# Nanobody swaps against a putative viral carboxypeptidase

The target was a putative D-alanyl-D-alanine carboxypeptidase from Prokaryotic dsDNA virus sp.

Target sequence: MPKRQAELEKLRDPFYSAIKWMIFLIEKEGLPLTVFETYRGADRQNYLKEKGLSNAGASQSPHNYGLAADFILDTDKCDVRKREWPEGSGVFYPDAWDYDSKEGKHAFIRLGEIAKSLGLVWGGDWKSLKDYPHVEMPEWRKNI

Starting nanobody, numbered sequentially: EVQLVESGGGLVQAGGSLRLSCVASGIDIGNDPLAWYRQPPGNERDWVATIIDRYTFYADSVKGRFTVSRDNAKNTLYLQMNSLEPEDTATYYCWDVTNPIWGQGTLVTVSS

Predicted starting complex, target first:
């Protein structure tokens, strides 16, 4: 399984600078969010596409260029729904992607508002294939 | 008391230019991310531009026509607006992303 990376140092300026401000503002507001993924190598990108967890192949995602970051809920700090995992196991975990809970929805909407105030694109605004954790550099294809 | 005061708005013909200023008092806007928003008549506020350090970001509708800049010695944010279109008609607000306080704004009217 290709390694997931959450290191900020893999991000490219000016996106890196904007994400550092996002993290500062997230902490200042007390939002229950944490960085899940930043840079994504080709092997991991293709793995995620093969598993149906991404629509992009290698070099087709802003993650591949350090121009995107995903934020998820810190479930130790907020009330979210639980999901059975594995399915049928009878074992339930807090869902760090839970946009439908009151606290999860608030956190992801605030993530989007902060991102947009810094000139970034939030995946929650997309008309189709919404991606609430996702923040990316606008027009990233022109910056590679 | 923290205040943001926008100025430089007015009536201008399409194709014209204006330079907006936003002077901050009660805070040092130093390294803060700063933004311009605009509110067209009867509509919600829309993001226009952001400056973070030396980096600038623009809404698609203004890219290539507007330039955001700052003068930290004067505690001031600027918006240079060129090639103005009637769709640019709005009240313009500056915004310190870390101190979310709205001023009264400055009205820009672009006639065809």
């Amino acid at each position: 399984m290709p390694k997931r990376q959450a290191e900020l140092e893999k991000l490219r300026d000016p996106f890196y600078s904007a994400i550092k401000w996002m993290i500062f503002l997230i902490e200042k507001e007390g939002l229950p969010l944490t960085v899940f993924e930043t840079y994504r190598g080709a092997d991991r990108q293709n793995y995620l596409k093969e598993k149906g967890l991404s629509n992009a192949g290698a070099s087709q995602s802003p993650h591949n260029y350090g121009l995107a970051a995903d934020f998820i809920l810190d479930t130790d700090k907020c009330d979210v729904r639980k999901r059975e995992w594995p399915e049928g196991s009878g074992v339930f975990y807090p869902d760090a992607w839970d946009y439908d809970s009151k606290e999860g929805k608030h956190a992801f909407i605030r993530l989007g508002e902060i991102a947009k105030s810094l000139g970034l694109v939030w995946g929650g605004d997309w008309k189709s294939l919404k991606d609430y954790p996702h923040v990316e550099m606008p027009e990233w294809r022109k910056n590679i | 008391e923290v205040q943001l005061v926008e100025s430089g708005g007015g009536l201008v013909q399409a194709g014209g230019s204006l330079r907006l200023s936003c002077v901050a008092s009660g805070i040092d806007i130093g390294n803060d991310p700063l933004a311009w928003y605009r509110q067209p008549p009867g509509n919600e506020r829309d993001w226009v531009a952001t400056i973070i350090d030396r980096y600038t970001f623009y809404a698609d509708s203004v890219k290539g026509r507007f330039t955001v800049s700052r003068d930290n010695a004067k505690n001031t944010l600027y918006l240079q607006m060129n090639s103005l279109e009637p769709e640019d008609t709005a009240t313009y607000y500056c915004w310190d992303v870390t101190n979310p306080i709205w001023g009264q704004g400055t009205l820009v009217t672009v006639s065809s």

All structures and binding changes came from a model's predictions of the interface, and none was measured.

## Round 1: T50V and Y55W

With T50V and Y55W, the binder was predicted to bind far less avidly than the starting template. In CDR2, T50 had hydrogen-bonded to the backbone of target S117, and Y55 had rested against target D13, P14 and S17. Valine lacks the bonding hydroxyl and tryptophan needs more room, but the variant could not be placed reliably, leaving the cause open.

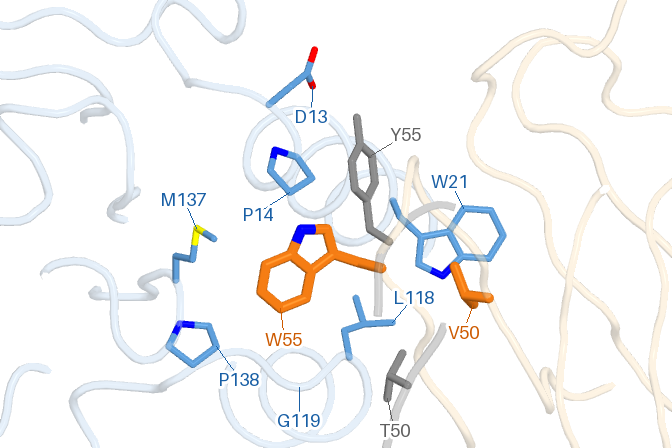
T50V and Y55W, with old side chains gray, new ones orange, and target residues including D13, P14 and L118 blue. Here and below, any dashes link polar atoms that lie close in one sampled model; the discussion ignores those that don't recur across predictions.

## Round 2: Y55K and F57Y

For the Y55K and F57Y variant, expected binding was far weaker than the template's. CDR2's F57 had nestled against target P14, G119 and M137. No dependable binding geometry emerged. A hydroxyl may have suited that largely nonpolar patch poorly, or lysine may have been a poor substitute for the Y55 ring.

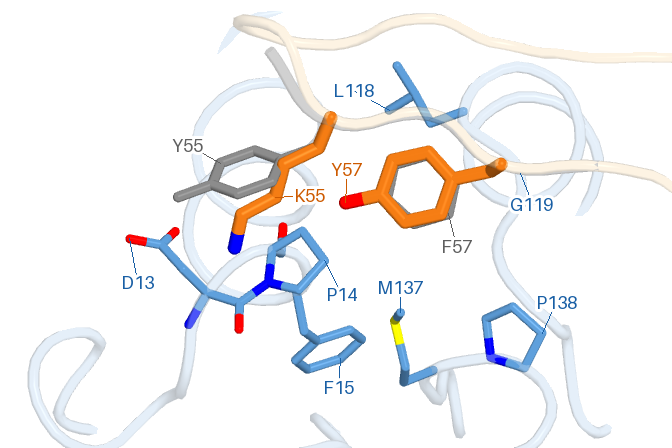
Y55K and F57Y, overlaid on the earlier pose, near target D13, P14 and M137.

## Round 3: P33N and R54D

Against the template, P33N with R54D lost heavily on predicted binding. CDR1's P33 had contacted target W21 and L118, whereas CDR2's R54 had no consistent partner. The variant's placement was uncertain. A polar amide between hydrophobic residues was a plausible cause, though the charge reversal could also have mattered.

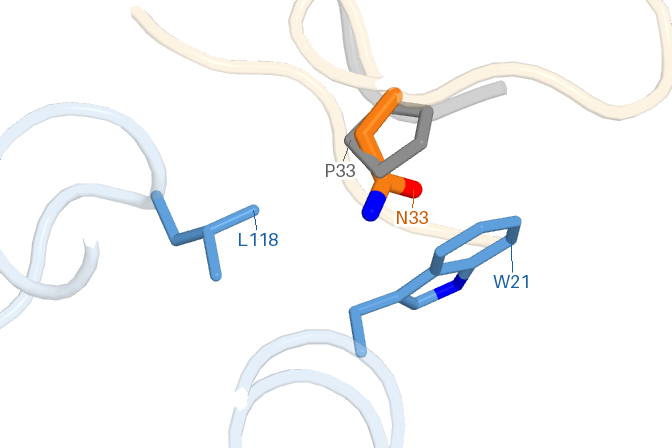
P33N, overlaid on the earlier pose, beside target W21 and L118.

## Round 4: D28I and Y55F

With D28I and Y55F, the binder was expected to bind less avidly. CDR1 position 28 made no lasting contact in either form, and F55 kept tyrosine's contacts with target D13, P14 and S17. The contacts did not explain the decline.

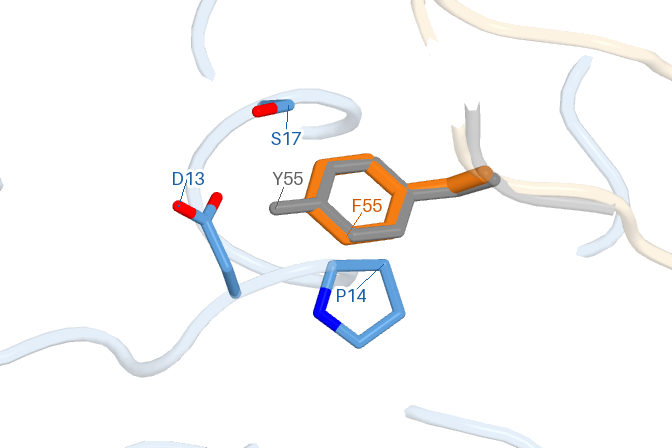
Y55F beside target D13, P14 and S17.

## Round 5: A35T and T50Y

For the A35T and T50Y variant, modelled binding was far weaker than the template's, with no trustworthy arrangement of the complex. CDR1's A35 had grazed target S117, whose backbone bonded to binder T50. Both swaps added bulk there, possibly crowding the target helix.

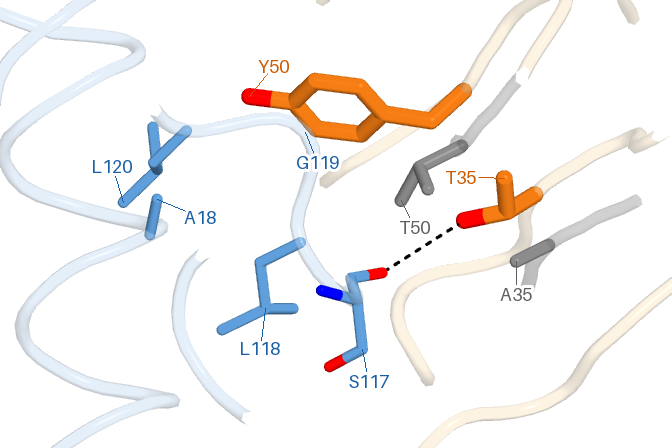
A35T and T50Y near target S117, L118 and G119.

## Round 6: Y55R and F57P

Against the template, Y55R with F57P lost by a wide margin on computed binding. Both original rings had touched target P14, and the model could not confidently position the variant. Lost ring packing or a proline-distorted CDR2 strand could have been responsible.

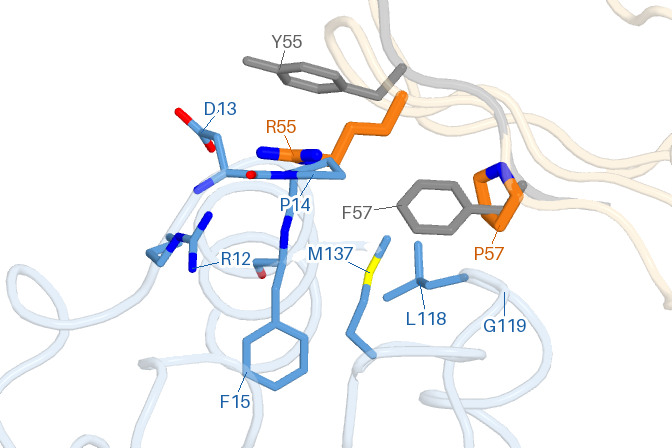
Y55R and F57P, overlaid on the earlier pose, near target D13, P14 and M137.

## Round 7: F57M and T98V

With F57M and T98V, the binder was predicted to bind more avidly and became the template. M57 kept target P14 and M137 and exchanged G119 for P138, perhaps because its flexible chain fitted the loop better. In CDR3, V98 kept target W21 but lost L25 and a backbone hydrogen bond to K28.

Elsewhere, binder Y37 gained a hydrogen bond to the target's S117 backbone, while T50's bond moved to target L118. Target S17 gained contact with binder I52 and lost it with Y55, and binder K63's salt bridge to target E139 disappeared. Neither swap could be credited alone.

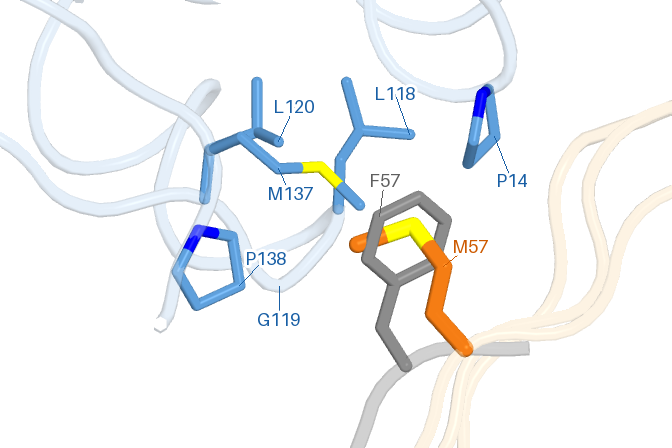
F57M among target P14, M137 and P138.

## Round 8: D32L and P33F

For the D32L and P33F variant, expected binding was far weaker than the template's. In CDR1, D32 had only brushed target W21, while P33 had sat against W21 and L118. No reliable complex emerged despite the added hydrophobicity, suggesting that proline's compactness or rigidity mattered.

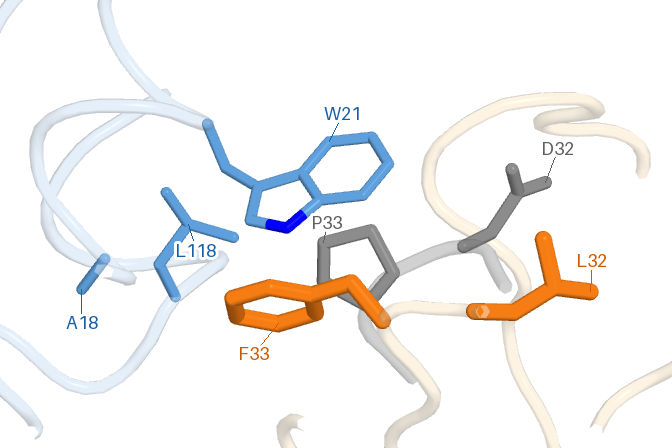
D32L and P33F near target A18, W21 and L118.

## Round 9: N31K and P33D

Against the template, N31K with P33D lost badly on predicted binding, and its position on the target was unresolved. Binder N31 had made only glancing contact with target W21. Burying aspartate beside W21 and L118 could have been costly, although P33 was never swapped alone.

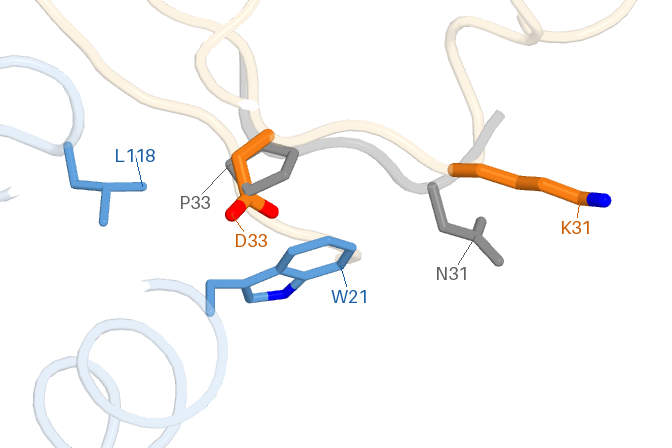
N31K and P33D, overlaid on the earlier pose, beside target W21 and L118.

## Round 10: D53S

With D53S, the binder was expected to bind less avidly. CDR2's D53 had hydrogen-bonded to target S17 and W21, whereas serine held no stable contact. The shorter side chain probably could not reach those donors.

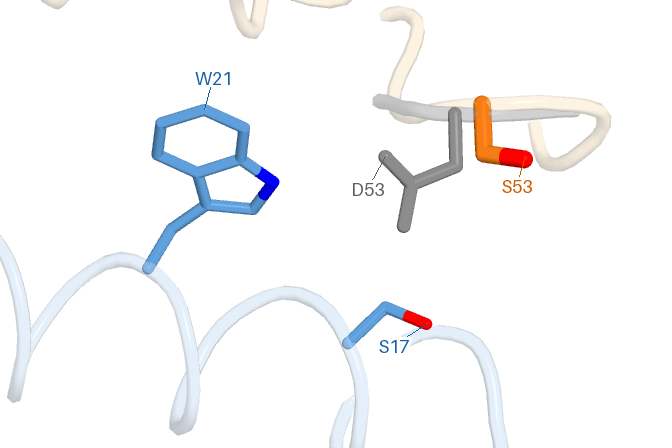
D53S beside target S17 and W21.

## Round 11: P100R

For the P100R variant, predicted binding was stronger than the template's, and the swap was kept. CDR3's P100 had lacked a regular partner, while arginine sat near target R110, a like charge. Binder W95 gained contact with target S117, and binder D53 lost its bond to target S17. These mixed changes did not clearly explain the gain.

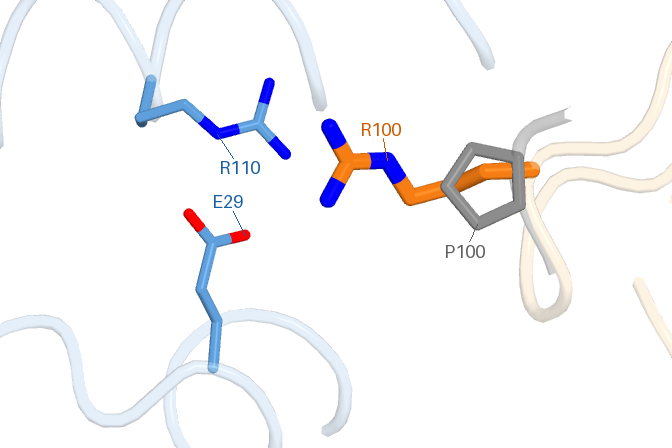
P100R near target E29 and R110.

## Round 12: A35G and V97I

Against the template, A35G with V97I lost on modelled binding. Glycine gave up alanine's light touch on target S117, while CDR3's I97 met target S117 and L118 as valine had. Binder I52 gained contact with L118, but T50 lost its bond to that residue's backbone, and framework W47 lost target P138. The altered side-chain sizes may have shifted the binder's seating.

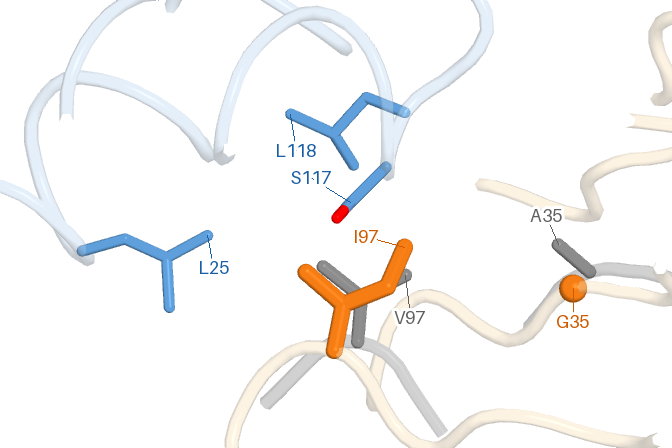
A35G and V97I near target L25, S117 and L118.

## Round 13: Y55R and V97I

With Y55R and V97I, the binder was predicted to bind far less avidly. In this template, Y55 hydrogen-bonded to target D13 and lay against D13, P14 and S17. Arginine formed a salt bridge with D13 but lost S17, while I97 kept valine's partners. Binder M57 gained target L120, and binder D53 lost its bond to target W21. The salt bridge apparently could not offset the losses.

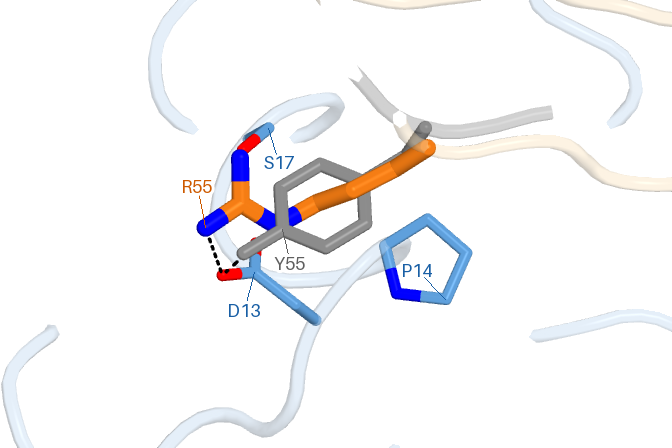
Y55R beside target D13, P14 and S17.

## Round 14: Y55N

For the Y55N variant, expected binding was about on par with the template's, and Y55 stayed. Asparagine still touched target D13 and P14, and hydrogen-bonded to S17 instead of D13. A ring therefore seemed dispensable when a neutral polar group engaged this patch.

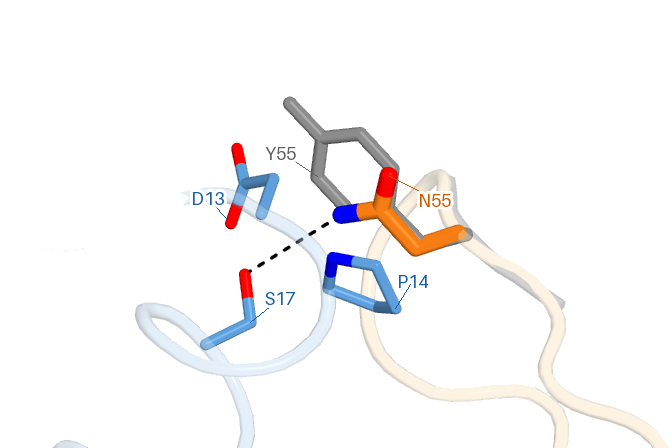
Y55N beside target D13, P14 and S17.

## Round 15: D28N and I52F

Against the template, D28N with I52F won on predicted binding, and both swaps were kept. CDR2's I52 had touched target A18 and W21, and phenylalanine extended that coverage to P14 and S17. Binder position 28 still had no persistent partner, making the ring the likelier contributor, though it was not tested alone.

Binder T50 regained its bond to the target's S117 backbone, M57 its contact with G119, and K63 its salt bridge with E139. Binder Y37 lost bonds to the backbones of target K116 and S117, and W47 lost target P138.

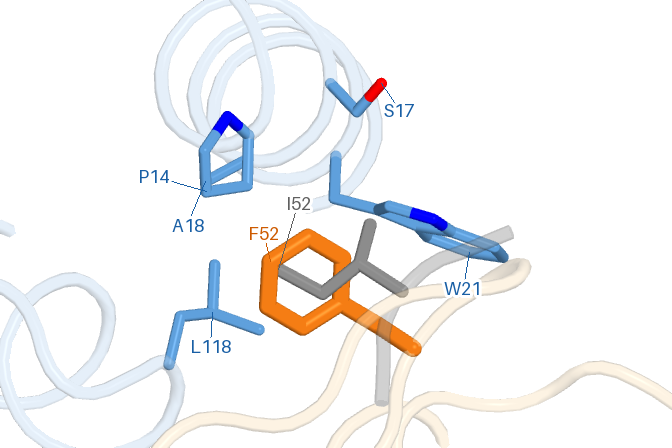
I52F among target P14, S17, A18 and W21.

## Final design and the target's preferences

The best design carried D28N, I52F, F57M, T98V and P100R. Its predicted binding was far better than the start's, and its interface was modelled with confidence.

Final sequence: EVQLVESGGGLVQAGGSLRLSCVASGINIGNDPLAWYRQPPGNERDWVATIFDRYTMYADSVKGRFTVSRDNAKNTLYLQMNSLEPEDTATYYCWDVVNRIWGQGTLVTVSS

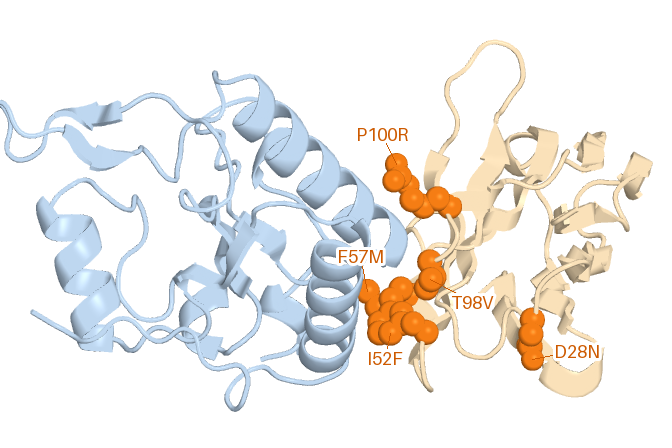
The final complex, with the target pale blue, the binder pale orange and side chains that differ from the start as orange spheres.

The predictions favored nonpolar coverage of the target's helices. Binder F52 spanned target P14, S17, A18 and W21, and compact P33 met target W21 and L118. Binder V97 touched target L25, while V98 reached W21, F24, L25 and K28. Flexible M57 suited the target's loops at G119, M137 and P138, with binder W47 also touching G119.

The favored polar groups were a small hydroxyl at binder position 50 for the target's S117 backbone, aspartate at 53 for target W21, and neutral, hydrogen-bonding tyrosine or asparagine at 55. Positive K63 and R100 paired with target E139 and E29 in the final model.

The predictions disfavored shortening D53 to serine. They also went against variants that replaced P33 or T50, put a positive charge at 55 or enlarged V97, although each of those changes came paired with another swap.